The starting design was an antibody Fv that sat across the loops and neighbouring helices of a glutaredoxin domain-containing protein from the Microgenomates group, with both chains in contact. All structures and binding effects described here were computed, and none was measured.

Target sequence: MVTIYQGEWCPYCKHVRDWIAENLNDIPLVFISVPHDRSERIKLKEISGQVFVPTLIDEETKTIIPDDDDKIIEYLSKKFRDKSPESRDKEFKEGDSRSIT

Starting design: VH: EVQLQQSGAELVKPGASVKLSCKASGYTFDEWADHWVKQRPGRGLEWIGRINLSIGSTKYNLKFKSKATLTVDKPSSTAYMQLSSLTSEDSAVYYCARSPVDSDDLNFYWGQGTTLTVSS VL: QAVVTQESALTTSPGETVTLTCRSSTGAVTTLNYANWVQEKPRHLFTGLIGGTSNRNPGVPARFSGSLIGNKAALTITGAQTEDEAIYFCALLLNSLVVFGGGTKLTVL

Numbering runs sequentially along each chain. Antibody residues are marked heavy or light, and all others belong to the target.

The heavy chain met two oppositely charged patches. Heavy Asp102 in CDR-H3 formed salt bridges with Arg38 and Arg41, and heavy Glu31 also paired with Arg38. CDR-H2 faced the acidic Asp67, Asp69 and Asp70, and joined CDR-H3 in covering Phe52. The light chain lay along the stretch from Trp9 to His15.

The first mutant changed heavy Asp102 to Trp, light Asn95 to Leu and light Ser96 to Val. Besides its salt bridges, the aspartate had touched Trp9 and hydrogen-bonded to the Val53 backbone. The asparagine had grazed His15, and the serine had rested on Tyr12 and hydrogen-bonded to His15 and Asp69. Predicted binding was essentially unchanged, and the start remained the running best. The tryptophan kept only Trp9, the leucine brushed Pro11, and the valine lay against Tyr12 and His15. The contacts did not explain why losing the polar bonds cost so little.

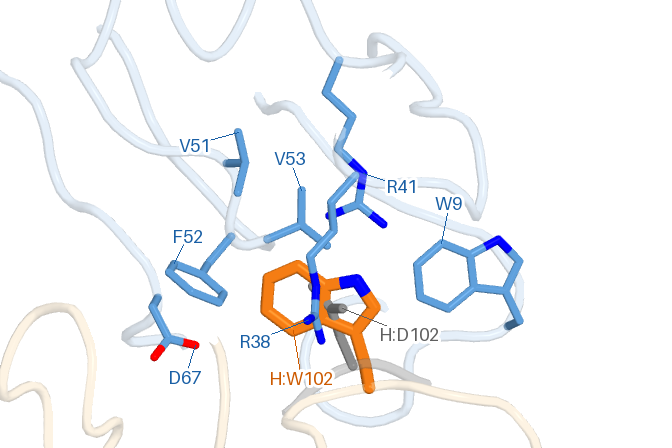
Heavy Asp102 to Trp near target Trp9, Arg38 and Arg41, with the old binder laid onto the new pose, the old side chain gray, the new one orange and target residues blue. Only one of the repeated predictions is pictured each time, with dashes for its possible hydrogen bonds; the text goes by what most predictions agree on, which may be fewer bonds.

Heavy Glu31 to Asn, heavy Arg50 to Ser and heavy Lys59 to Asn replaced the salt-bridge partners of Arg38, Asp67 and the Asp69–Asp70 pair, respectively. Predicted affinity decreased sharply. The antibody could not be placed reliably, perhaps because so much charge complementarity had gone at once.

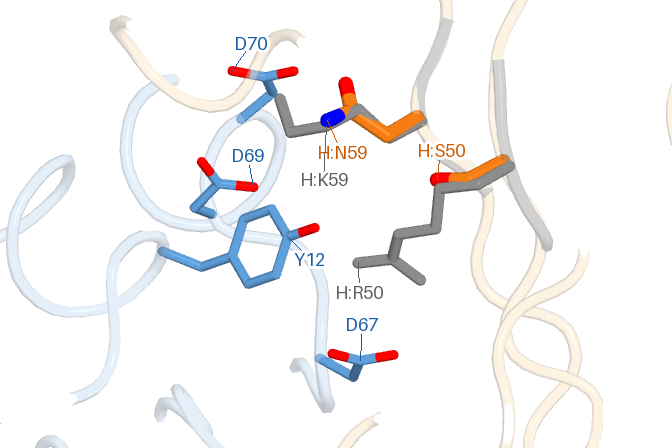
Heavy Lys59 to Asn and heavy Arg50 to Ser, laid onto the earlier pose beside target Tyr12, Asp67, Asp69 and Asp70.

The next mutant paired heavy Asn52 to Glu with heavy Asp102 to Tyr, replacing a hydrogen-bond partner of Asp67 and the acid that engaged both arginines. It was expected to be a far weaker binder. No dependable complex emerged, though a new carboxylate beside Asp67 would plausibly be repelled.

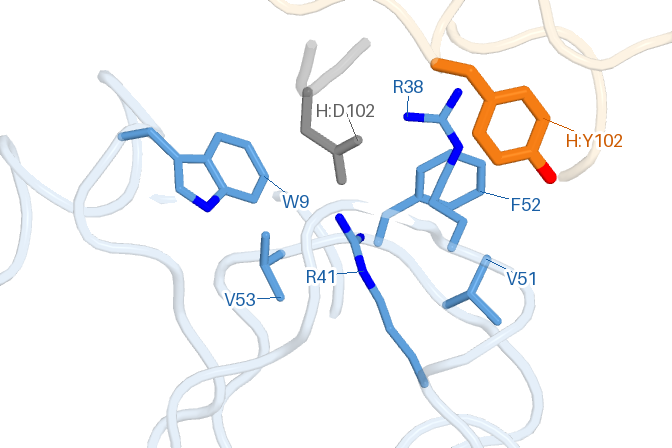
Heavy Asp102 to Tyr, laid onto the earlier pose near target Trp9, Arg38, Arg41 and Val53.

Heavy Asp102 to Lys, on its own, reversed the charge that had paired with Arg38 and Arg41. This was predicted to be very harmful. There was no trustworthy pose to inspect, but since neutral tryptophan had been tolerated in the first mutant, repulsion by the arginines seemed a better explanation than lost salt bridges alone.

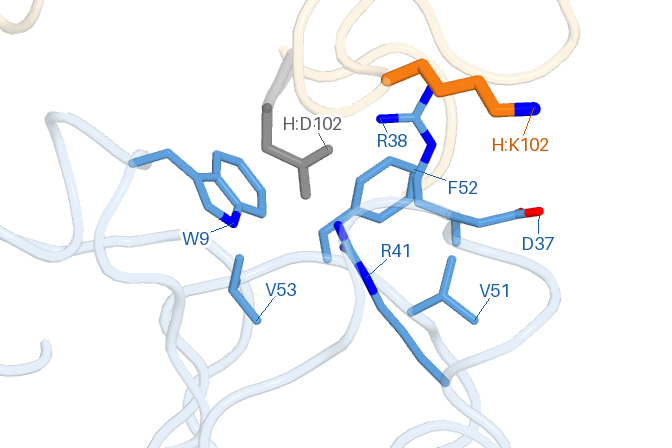
Heavy Asp102 to Lys, laid onto the earlier pose near target Asp37, Arg38 and Arg41.

Heavy Ser57 to Asp, heavy Asp102 to Tyr and heavy Asp104 to Glu came together. The old residues had bonded to Asp67, the arginine pair and His36, respectively. Predicted binding was greatly reduced, and the binding mode was uncertain. Adding an acid at the acidic patch while removing one from the basic patch may have been responsible.

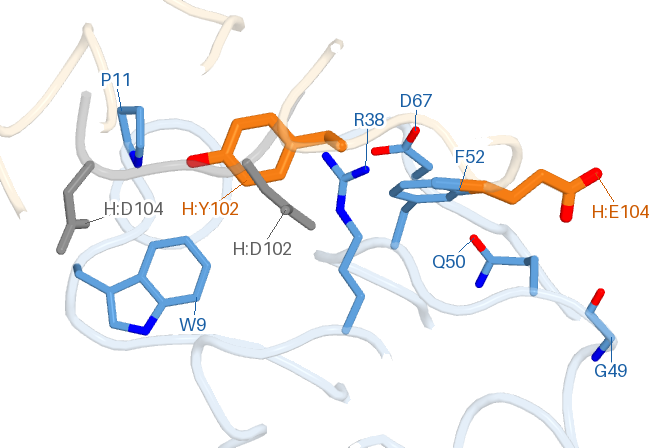
Heavy Asp102 to Tyr and heavy Asp104 to Glu, with target Trp9, Arg38 and Phe52.

In CDR-H2, heavy Ser54 to Tyr and heavy Ser57 to Lys enlarged residues that had touched Phe52 and hydrogen-bonded to Asp67, respectively. The pair was expected to hurt. The tyrosine stayed on Phe52, but the lysine made no salt bridge with Asp67 and instead lay against Pro66, close to Lys71. The lost hydrogen bond and the nearby positive charge were likely costs.

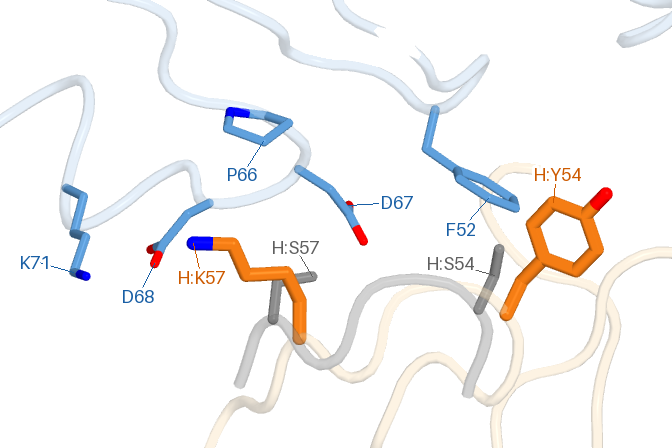
Heavy Ser57 to Lys and heavy Ser54 to Tyr, with target Phe52, Pro66, Asp67 and Lys71.

Heavy Asn52 to Ser and heavy Ser57 to Asp both altered hydrogen-bond partners of Asp67. Predicted affinity fell steeply, leaving no credible pose. Asp67 probably needed donors within reach: serine is shorter than asparagine, and a charged aspartate side chain cannot donate.

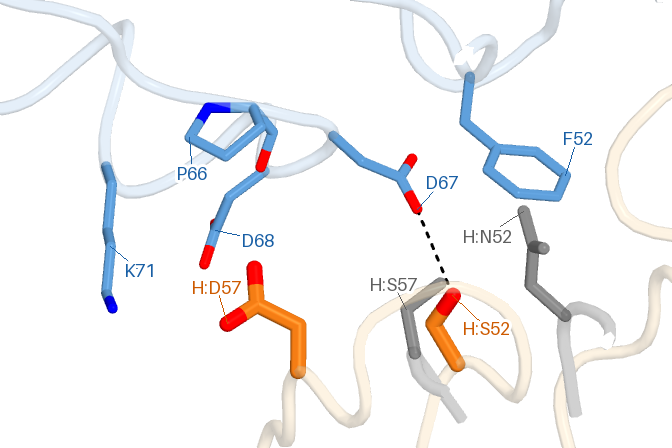
Heavy Ser57 to Asp and heavy Asn52 to Ser, with target Phe52, Asp67 and Asp68.

Heavy Ser57 to Asp, opposite Asp67, then appeared with heavy Ser103 to Ala, where the serine had only skimmed Trp9 and Arg38. This mutant was expected to be a weaker binder. The new carboxylate sat against Asp67, suggesting repulsion, although the alanine's share could not be separated. The light chain also lost some packing on Trp9 and His15.

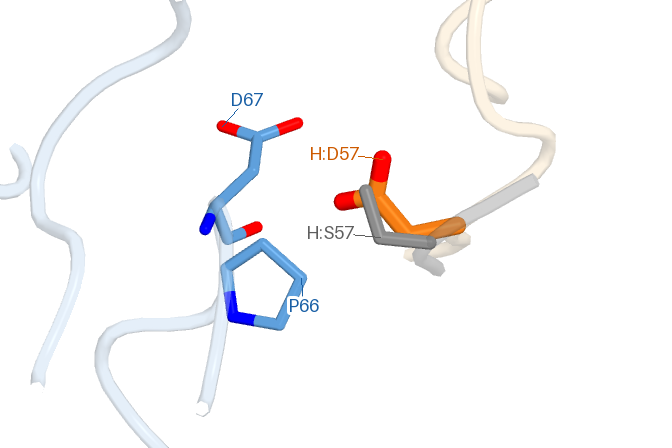
Heavy Ser57 to Asp beside target Pro66 and Asp67.

Another mutant combined heavy Lys59 to Tyr, light Leu93 to Tyr and light Ser96 to Val. The lysine had bridged to Asp69 and Asp70, the leucine had covered Pro11, and the serine had bonded to His15 and Asp69. Predicted binding was severely reduced, with no reliable placement. The valine had been tolerated earlier, so suspicion fell on the tyrosines, which may have crowded the surface around Pro11 and Tyr12.

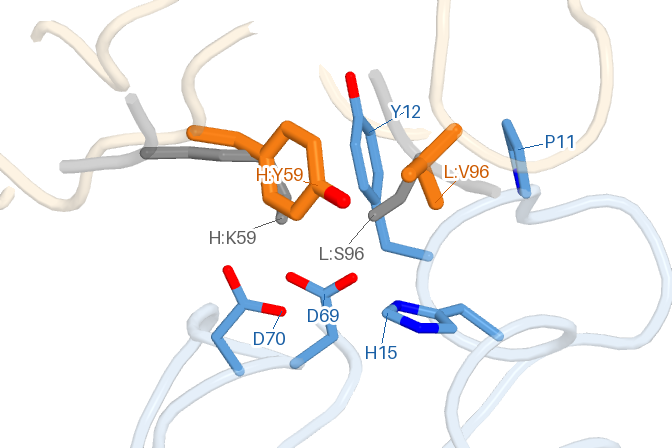
Light Ser96 to Val and heavy Lys59 to Tyr, with target Tyr12, His15, Asp69 and Asp70.

Heavy Lys59 to Asn and light Ser96 to Ile changed residues that had both contacted Tyr12 and Asp69. The combination was predicted to be harmless but no better, so the start was kept. The asparagine hydrogen-bonded to Asp69, the isoleucine covered Tyr12 and His15, and heavy Arg50 gained packing and a hydrogen bond with Tyr12. These may have offset the lost salt bridges and serine hydrogen bonds.

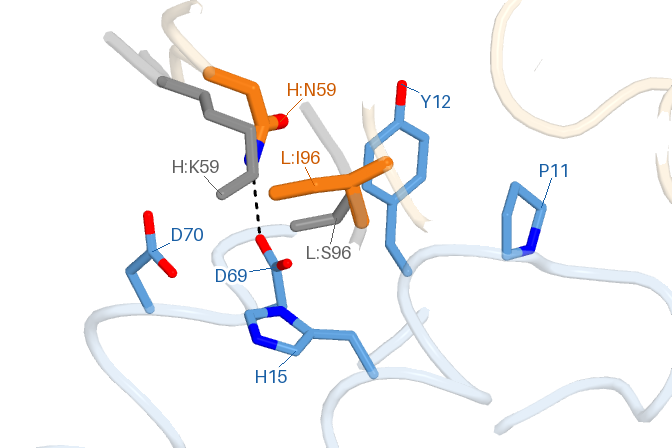
Light Ser96 to Ile and heavy Lys59 to Asn, with target Tyr12, His15, Asp69 and Asp70.

Heavy Asp102 to Glu added a methylene to the acid that had contacted Arg38, Arg41, Val53 and Trp9. Predicted affinity increased, and this mutant became the running best. The glutamate kept the salt bridges and the bond to the Val53 backbone while giving up Trp9. Its extra reach presumably let it meet the arginines with better geometry.

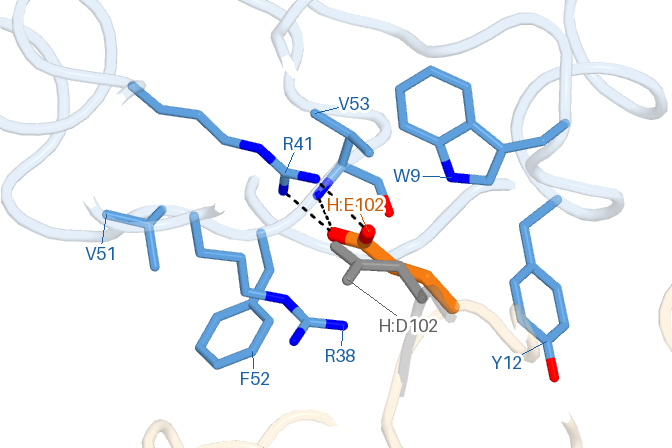
Heavy Asp102 to Glu, with target Trp9, Arg38, Arg41 and Val53.

On that background came heavy Ser57 to Thr and light Tyr34 to Trp. The serine had bonded to Asp67, while the tyrosine had bonded to the Trp9 backbone and leaned on Pro11. Predicted binding was improved, and both mutations were carried forward. Threonine preserved the Asp67 bond, and tryptophan traded the backbone bond for packing across Pro11 and Tyr12. Nearby, heavy Ile55 reached Gln50 and light Leu32 reached Pro11. Broader packing was the likely benefit, though neither mutation was tested alone.

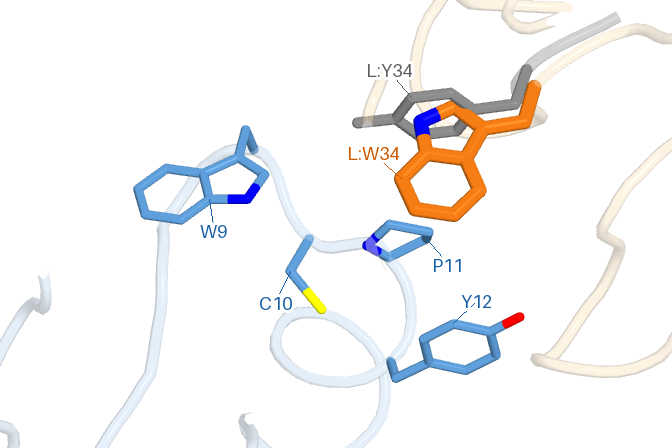
Light Tyr34 to Trp, with target Trp9, Cys10, Pro11 and Tyr12.

Heavy Ile55 to Val, light Ser96 to Thr and light Val98 to Trp followed. The isoleucine had touched Gln50, Phe52 and Pro66, the serine had bonded to His15 and Asp69, and light Val98 had made no lasting contact. Together they were expected to help, and all three entered the running best. Heavy Val55 let go of Pro66, light Thr96 kept Tyr12 and His15 without the hydrogen bonds, and light Trp98 just reached Tyr12. Heavy Thr57 gained a bond to the Asp67 backbone. The loops may have seated better, but no single mutation could be credited.

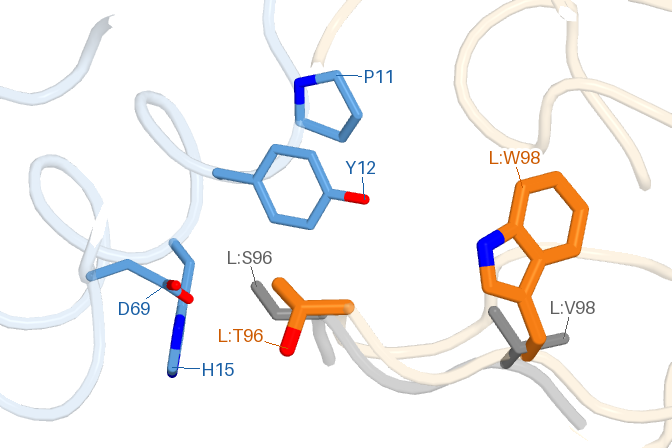
Light Ser96 to Thr and light Val98 to Trp, with target Pro11, Tyr12, His15 and Asp69.

The next mutant carried heavy Thr57 to Ile, heavy Asp104 to Glu and light Leu32 to Tyr. The threonine had held Asp67 by side chain and backbone, the aspartate had grazed His36, and the leucine had rested on Trp9 and Lys14. Predicted affinity decreased relative to the running best. The tyrosine added Cys10, Pro11 and a bond to the Glu8 backbone, but the isoleucine only touched Asp68 and the glutamate found no steady partner. Losing the hydroxyl at Asp67 may have outweighed the added contacts.

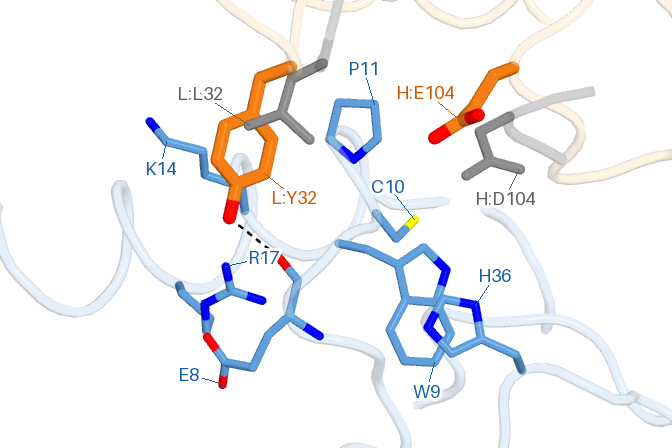
Light Leu32 to Tyr and heavy Asp104 to Glu, with target Glu8, Trp9, Pro11, Lys14 and His36.

Light Thr96 to Pro changed a single residue that had lain against Tyr12 and His15. The result was expected to be a much weaker binder. The proline made no sustained contact, and heavy Val101 lost its backbone hydrogen bond to Arg38. Since valine and isoleucine had been accommodated here, proline's constraint on the loop backbone was a likelier cause than the missing hydroxyl.

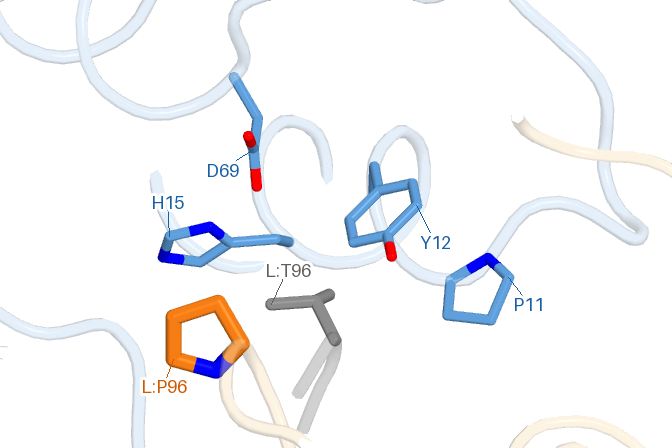
Light Thr96 to Pro, with target Pro11, Tyr12, His15 and Asp69.

Heavy Asn52 to Gly and heavy Val101 to Phe altered two neighbours of Phe52, of which the asparagine had also bonded to Asp67. The pair was predicted to be strongly harmful. The phenylalanine kept the valine's contacts, but the glycine held none. Heavy Arg50 also lost its salt bridge with Asp67, and heavy Val55 left Phe52. This suggested that the asparagine had helped organize CDR-H2, although the bulkier phenylalanine could have contributed.

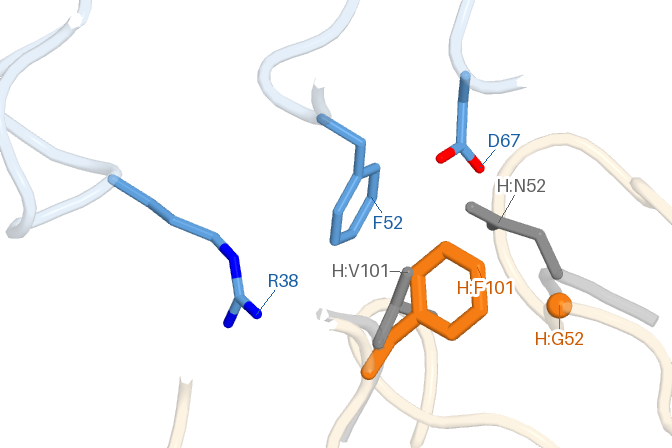
Heavy Val101 to Phe and heavy Asn52 to Gly, with target Arg38, Phe52 and Asp67.

The best design overall carried heavy Ile55 to Val, heavy Ser57 to Thr, heavy Asp102 to Glu, light Tyr34 to Trp, light Ser96 to Thr and light Val98 to Trp. It was expected to be a far stronger binder than the start, and its interface was modelled with confidence.

Final design: VH: EVQLQQSGAELVKPGASVKLSCKASGYTFDEWADHWVKQRPGRGLEWIGRINLSVGTTKYNLKFKSKATLTVDKPSSTAYMQLSSLTSEDSAVYYCARSPVESDDLNFYWGQGTTLTVSS VL: QAVVTQESALTTSPGETVTLTCRSSTGAVTTLNWANWVQEKPRHLFTGLIGGTSNRNPGVPARFSGSLIGNKAALTITGAQTEDEAIYFCALLLNTLWVFGGGTKLTVL

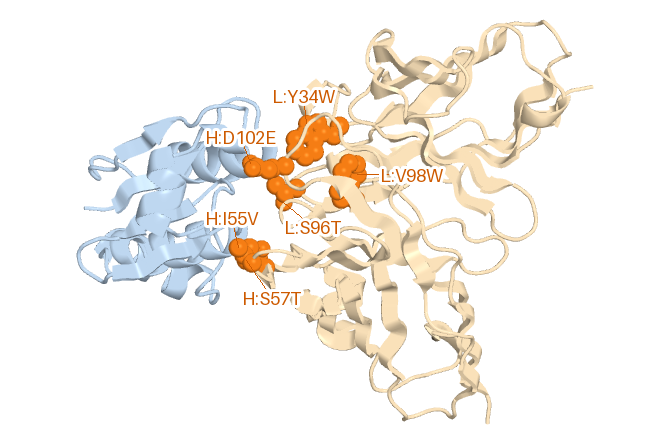
The whole final complex, with the target pale blue, the antibody pale orange and side chains that differ from the start as orange spheres.

The predictions favored a binder that answered both charged patches. Arg38 and Arg41 were best met by glutamate at heavy 102, the only improvement isolated by a single mutation, with heavy Glu31 alongside. Asp67 was best served by heavy Arg50, heavy Asn52 and a small hydroxyl side chain at heavy 57. Heavy Lys59 paired with Asp69 and Asp70, though asparagine was tolerated there in one combination.

For packing, the predictions favored compact residues around Phe52, namely heavy Ser54, heavy Val55 and heavy Val101. Light Trp34 and light Leu93 covered Pro11 and Tyr12, light Leu32 covered Trp9 and Lys14, and light Thr96 suited Tyr12 and His15 without needing hydrogen bonds. The clearest things to avoid were lysine at heavy 102 and proline at light 96. On the evidence of combined mutations, the predictions also disfavored acids facing Asp67, replacing heavy Asn52, removing the hydroxyl at heavy 57, and stripping salt bridges from both patches at once.